Mutating a nanobody against a PPM-type phosphatase domain

The target was a PPM-type phosphatase domain-containing protein from Planctomycetia, or possibly one domain of it: MIQTYTFSAAGGHAVNEDAFVLCPTTDRGAWIVALADGQGGRAGGARAAQLACDVTTQHVTRGESLDWVEILTRADLAVAQDREAGFTTLIGLCVRADRVVGASCGDSAAVVMCGDQAPRVLTSRQYKNPPVGCGDASFVPFEMKLTVPWKLLAITDGVWKYAGWEHVWDCVARLSGTELIAELQSAARLALTGEFQDDFTVVLLENE

The binder began as this nanobody: EVQLVESGGGLVQAGGSLRLSCVASGITGGLYRMAWYRQPPGNERDWVATINDAATAYADSVKGRFTVSRDNAKNTLYLQMNSLEPEDTATYYCWDREYEIWGQGTLVTVSS

Predicted complex (target, then binder):
Amino acid sequence: MIQTYTFSAAGGHAVNEDAFVLCPTTDRGAWIVALADGQGGRAGGARAAQLACDVTTQHVTRGESLDWVEILTRADLAVAQDREAGFTTLIGLCVRADRVVGASCGDSAAVVMCGDQAPRVLTSRQYKNPPVGCGDASFVPFEMKLTVPWKLLAITDGVWKYAGWEHVWDCVARLSGTELIAELQSAARLALTGEFQDDFTVVLLENE
Amino acid sequence: EVQLVESGGGLVQAGGSLRLSCVASGITGGLYRMAWYRQPPGNERDWVATINDAATAYADSVKGRFTVSRDNAKNTLYLQMNSLEPEDTATYYCWDREYEIWGQGTLVTVSS
């Protein structure tokens, strides 16, 4: 059975411009994850991130399309048409017990570890593209077979930039659930103040 | 007809600043979704910054050093470039998303 854990907090400013959605599919055989790191200013960035996540999950949970590039392109167009929305990164994926399929734009990351194999970054092919909200964002698709036990971690750059990739990999290898998320938080917080330097968002799915 | 003309490029030493301008002519509704791109010598055109009515966004390599802005009274898009580095050397282009047009470009050379 797939277990889920989430944490999101603003860093350094009043408004958290990260957004995520984590929801089961109608048949409950899979989980949908959308993760967005809003850009370009407080209300506009937050609005872009939330709208991108909402549009992504509306199309998938209704069973309309399984082409992740097309799903996320619709999110890009919807954000672009909203004159109060700014810009955002976007990851959209569907994870089942035995596979993950999705696509992404920007520098938020999705990581998978199966058994005692080395972790793999599903989103490693970063584009130098305009962000979601421009109406012409490009999305990199990904797909991977999963063998239990596995962990899937979706994170904004406030996590991997400040905790460091080496520490993220160590946490995924050694820890599970709430302990994993707590260790990533501890690693990303400033030693003097305990504050995050950037918005910090983690979505963790595990199948044992 | 709609045209975009960039200006303000030139030779500058590392650590210096430049302000690029992109003047739009033939536009009747003002500027909306605009962007700056750059093409380093021998390389592909890379996204730099974008602006709409609600927000701005920047490539990681320029964040904190570059600022995009616009003045719709003058139909002009700006790029303020501070703390320039040799890797910022490129031809800079403005792009209008609504009309789907490019400017001709302005060359920026940053010497060490």

The site consisted mostly of target loops, notably D82 to G86 and K128 to D136, together with the strand residue F87. In the starting nanobody, CDR2 supplied a salt bridge from D53 to target R83 and a hydrogen bond from N52 to the backbone of target A85, while T50, N52, A55 and A57 gathered around target F87. Framework W47 lay against target N129, P130 and P131.

Residues are numbered sequentially along each chain, not by an antibody scheme. All structures were predicted, and each mutation's effect was inferred from the modelled interface rather than measured.

The first step, N52R in CDR2, left predicted affinity about the same. Arginine kept the asparagine's contacts with target A85 and F87 and added hydrogen bonds to the target backbone at A80, D82, G86 and G133. The cost of ordering and desolvating a long, charged side chain may have cancelled those gains. The starting nanobody remained the working design.

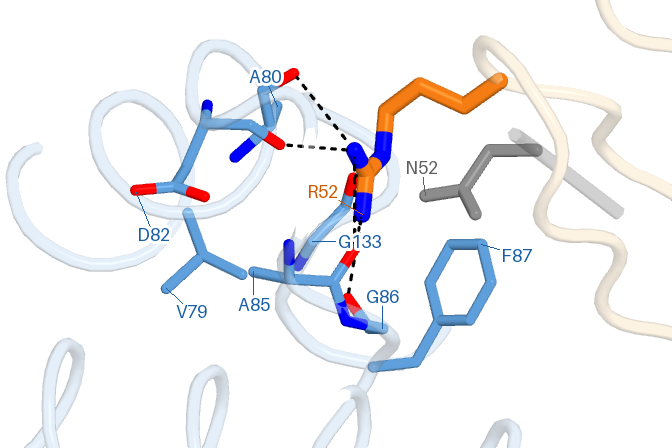
N52R is shown with the old side chain in gray, the new one in orange and target residues, including A80, D82, A85 and G133, in blue. Each close-up shows one of several predicted models, with close polar atoms joined by dashes; only those that persist from model to model count as bonds in the text.

A55T, also in CDR2, gave a poorer predicted binder and was dropped. Alanine had fitted against target G40, G86 and F87, whereas the threonine variant could not be placed reliably. Glycines let a partner come very close to the backbone, so there was probably little room for a branched side chain.

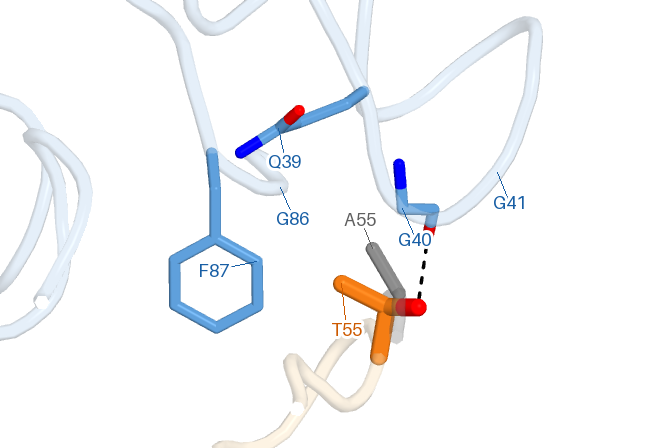
A55T is shown beside target G40, G86 and F87.

A55W was computed to be strongly unfavorable. Again there was no dependable pose from which to read new contacts. A larger penalty for a much larger residue supported the idea of a tight space by target G40 and F87, and alanine stayed.

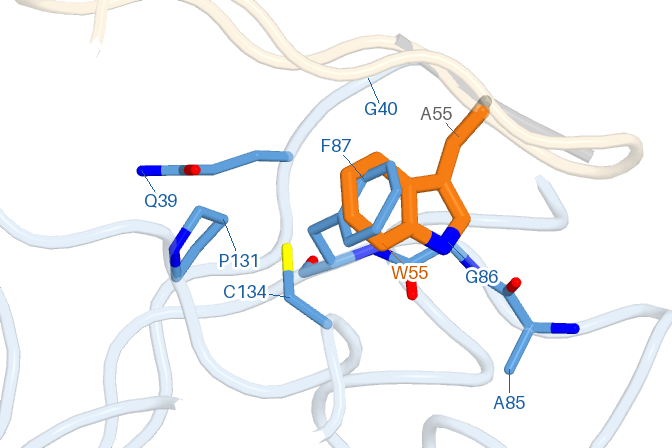
The A55W variant is laid onto the earlier design's pose, near target G40, G86, F87 and P131.

The double mutation Y32F/A54V outperformed the working design in silico and replaced it. In CDR1, residue 32 lost its hydroxyl but still leaned on target R83. In CDR2, valine met target E84 and A85 as alanine had, perhaps burying more surface. Elsewhere, binder R33 gained packing against target A80, and binder N52 lost it against target F87. Neither mutation was tested alone, so the credit could not be divided.

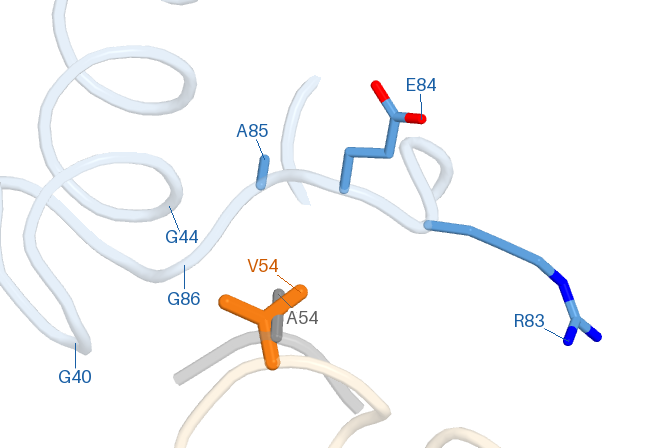
A54V is shown with target R83, E84, A85 and G86.

Predicted affinity hardly moved with A57M in CDR2. Methionine retained the alanine's contacts with target F87 and P131 and extended to target Q39. The position seemed to have spare room but to offer no reward for filling it this way, and alanine was retained.

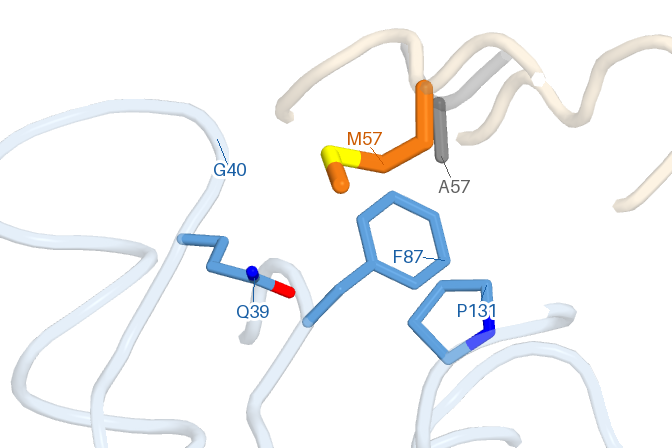
A57M is shown among target Q39, F87 and P131.

R33F in CDR1 was computed to be roughly neutral. Arginine had rested against target A80 and Q81, hydrogen bonding to the A80 backbone and to Q81. Phenylalanine instead lay against target A80, G133 and C134. Nonpolar contact apparently made up for the lost hydrogen bonds without exceeding them, so the working design was unchanged.

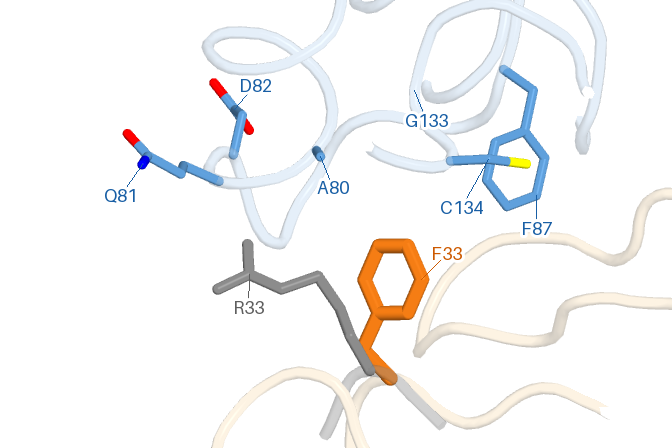
R33F is shown with target A80, Q81, G133 and C134.

With T50S in CDR2, the nanobody was neither a better nor a poorer predicted binder. Threonine had pressed against target F87 and C134, while serine, a methyl group smaller, only grazed them. Binder N52 regained contact with target F87, which may have compensated. Threonine was kept.

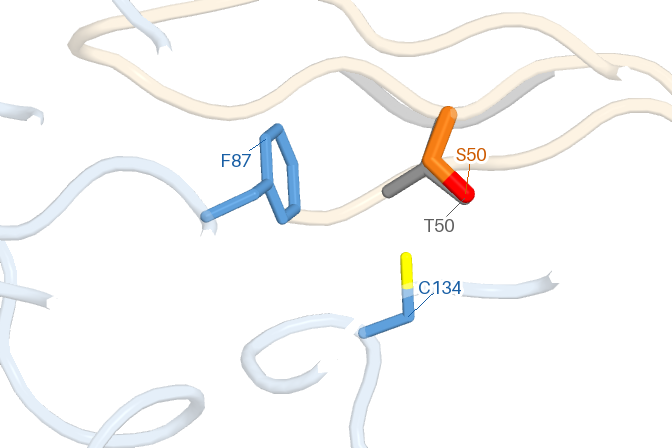
T50S is shown next to target F87 and C134.

Predicted affinity fell sharply with D53G in CDR2. The mutation removed the carboxylate that had paired with target R83, and the variant's placement became uncertain. Loss of the salt bridge was the likeliest cause, although glycine may also have loosened the loop. Aspartate stayed.

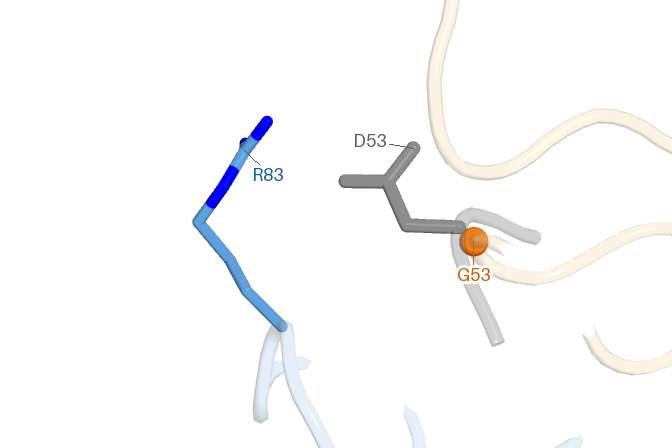
D53G is shown with target R83.

F32I performed about as well as the working design in silico and was not adopted. Isoleucine lay against target R83 just as phenylalanine had, suggesting that this contact did not require a ring. Binder V54 and R97 gained contacts with target G86 and A80, respectively, but binder R33 came close to the like charge of target R83.

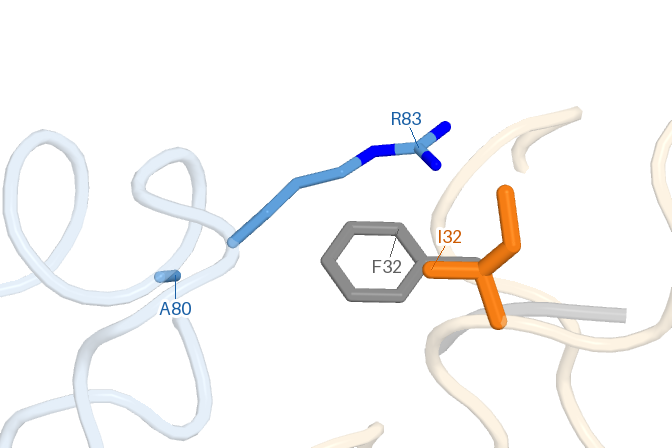
F32I is shown beside target A80 and R83.

R33W was predicted to destabilize the complex severely and was discarded. Arginine's hydrogen bonds to target A80 and Q81 were given up, and no trustworthy pose emerged. Since phenylalanine had been tolerated without those bonds, the greater bulk of tryptophan was the more plausible problem.

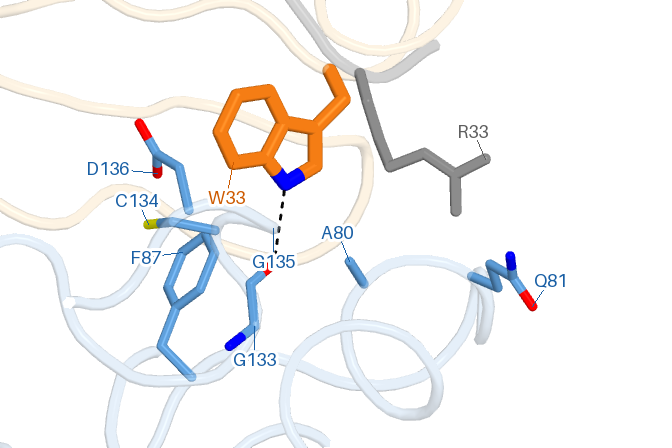
R33W is shown near target A80, Q81, G133 and C134.

T56V in CDR2 was computed to be favorable and joined Y32F/A54V in the working design. It exchanged a hydroxyl for a methyl group, yet both residues only brushed target F87, so their own contacts did not explain the gain. The effect may have been indirect, since binder N52, V54 and D60 picked up contacts with target F87, G86 and K128, respectively.

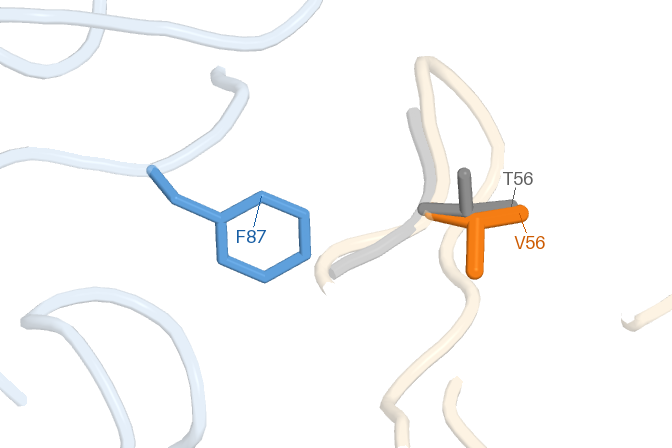
T56V is shown with target F87.

Predicted affinity rose greatly with R33L, which was carried forward. Leucine gave up arginine's hydrogen bond to the target A80 backbone and its contact with target Q81, and settled against target A80 and C134. Binder W47 meanwhile lost its contact with that cysteine. Taken with the neutral phenylalanine and the damaging tryptophan, this suggested a nonpolar recess of limited size, which leucine could fill without crowding it or burying a charge.

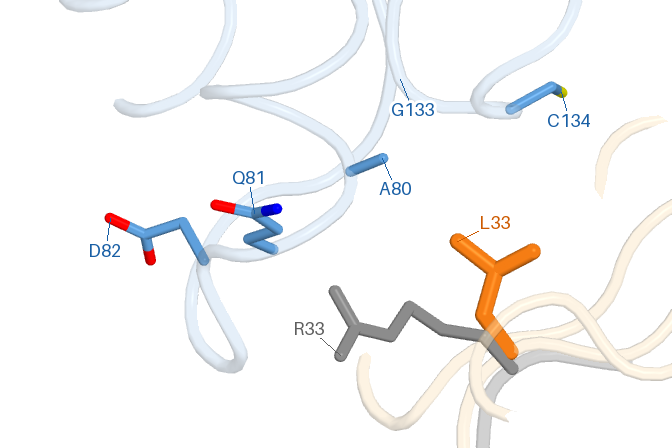
R33L is shown among target A80, Q81, G133 and C134.

V54L underperformed the new working design in silico, so valine stayed. Valine had touched target E84, A85 and G86, but leucine, despite being longer, lost G86. A compact side chain branching near the backbone probably matched this target loop more closely.

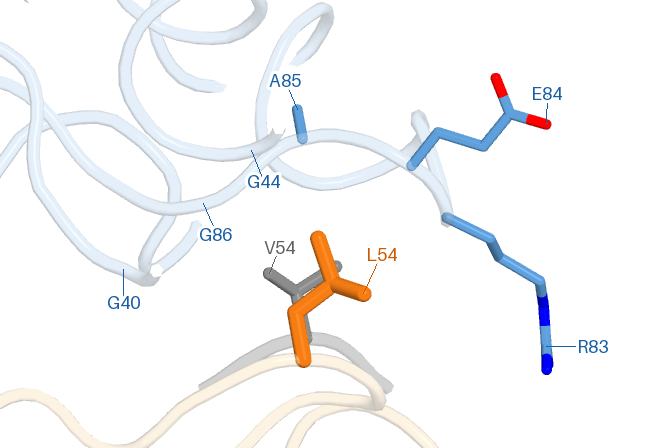
V54L is shown with target E84, A85 and G86.

Y58F in CDR2 made no appreciable difference to predicted affinity and was set aside. Tyrosine had made only glancing contact with target N129, and phenylalanine made no consistent contact with the target. The hydroxyl therefore seemed to contribute little at this edge of the interface.

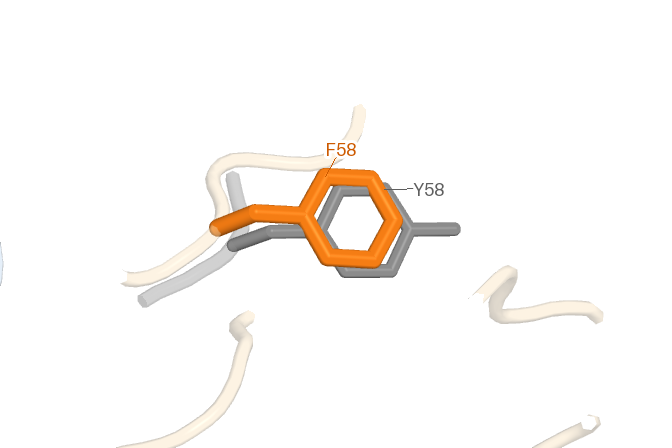
Y58F is shown with no target residue near enough to be drawn.

V54Y produced a much poorer predicted binder and was rejected. Tyrosine kept contact with target E84 and reached target G44, but lost valine's hold on target A85 and G86. Binder D53 also lost its salt bridge to target R83, which paired with E98 of the binder's CDR3 instead. The large ring may have pushed CDR2 out of position, at a cost the new salt bridge did not repay.

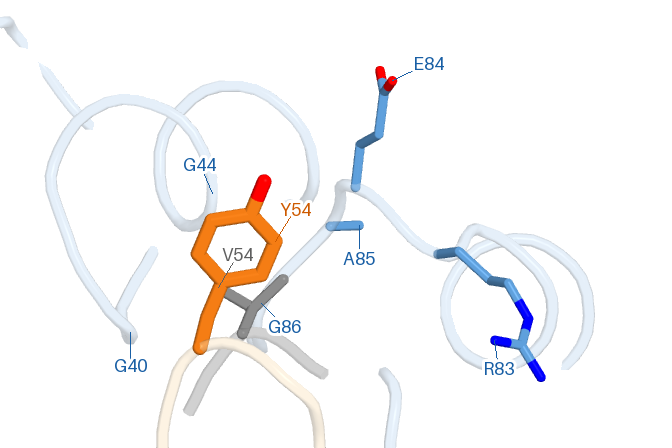
V54Y is shown near target G44, R83, E84 and A85.

The best design overall, a far better predicted binder than the start, carried Y32F/R33L/A54V/T56V and had a confidently modelled interface: EVQLVESGGGLVQAGGSLRLSCVASGITGGLFLMAWYRQPPGNERDWVATINDVAVAYADSVKGRFTVSRDNAKNTLYLQMNSLEPEDTATYYCWDREYEIWGQGTLVTVSS

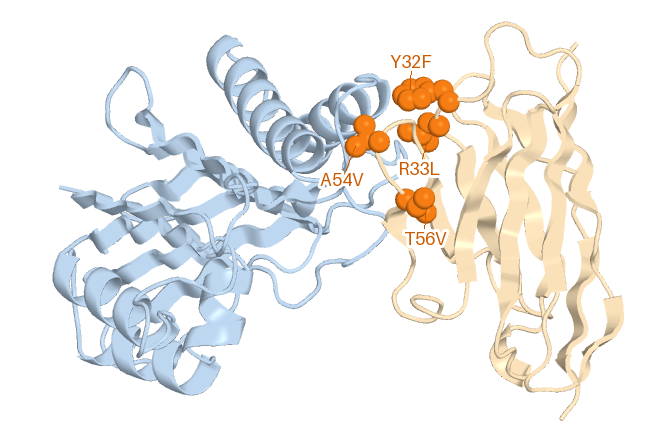
The whole final complex is shown with the target in pale blue, the binder in pale orange and the side chains that differ from the start as orange spheres.

Against this target, the predictions favored a closely fitted CDR2 backed by nonpolar contacts from CDR1. In CDR2, that meant aspartate at 53 to pair with target R83, a compact valine at 54 against target E84 to G86, a small alanine at 55 beside target G40 and F87, and valine over threonine at 56. In CDR1, the clearest preference was for a medium-sized aliphatic residue, leucine, at 33 against target A80 and C134, while either phenylalanine or isoleucine served at 32.

The binder's framework completed the modelled interface, with W47 on target N129 to P131, Y37 hydrogen bonded to target D136 and D60 paired with target K128, though none of these was varied. Binder positions 50, 52, 57 and 58 tolerated the one alternative tried at each, and added contacts alone did not ensure higher predicted affinity. The changes the predictions argued against were glycine at 53, leucine or tyrosine at 54, threonine or tryptophan at 55, and tryptophan at 33.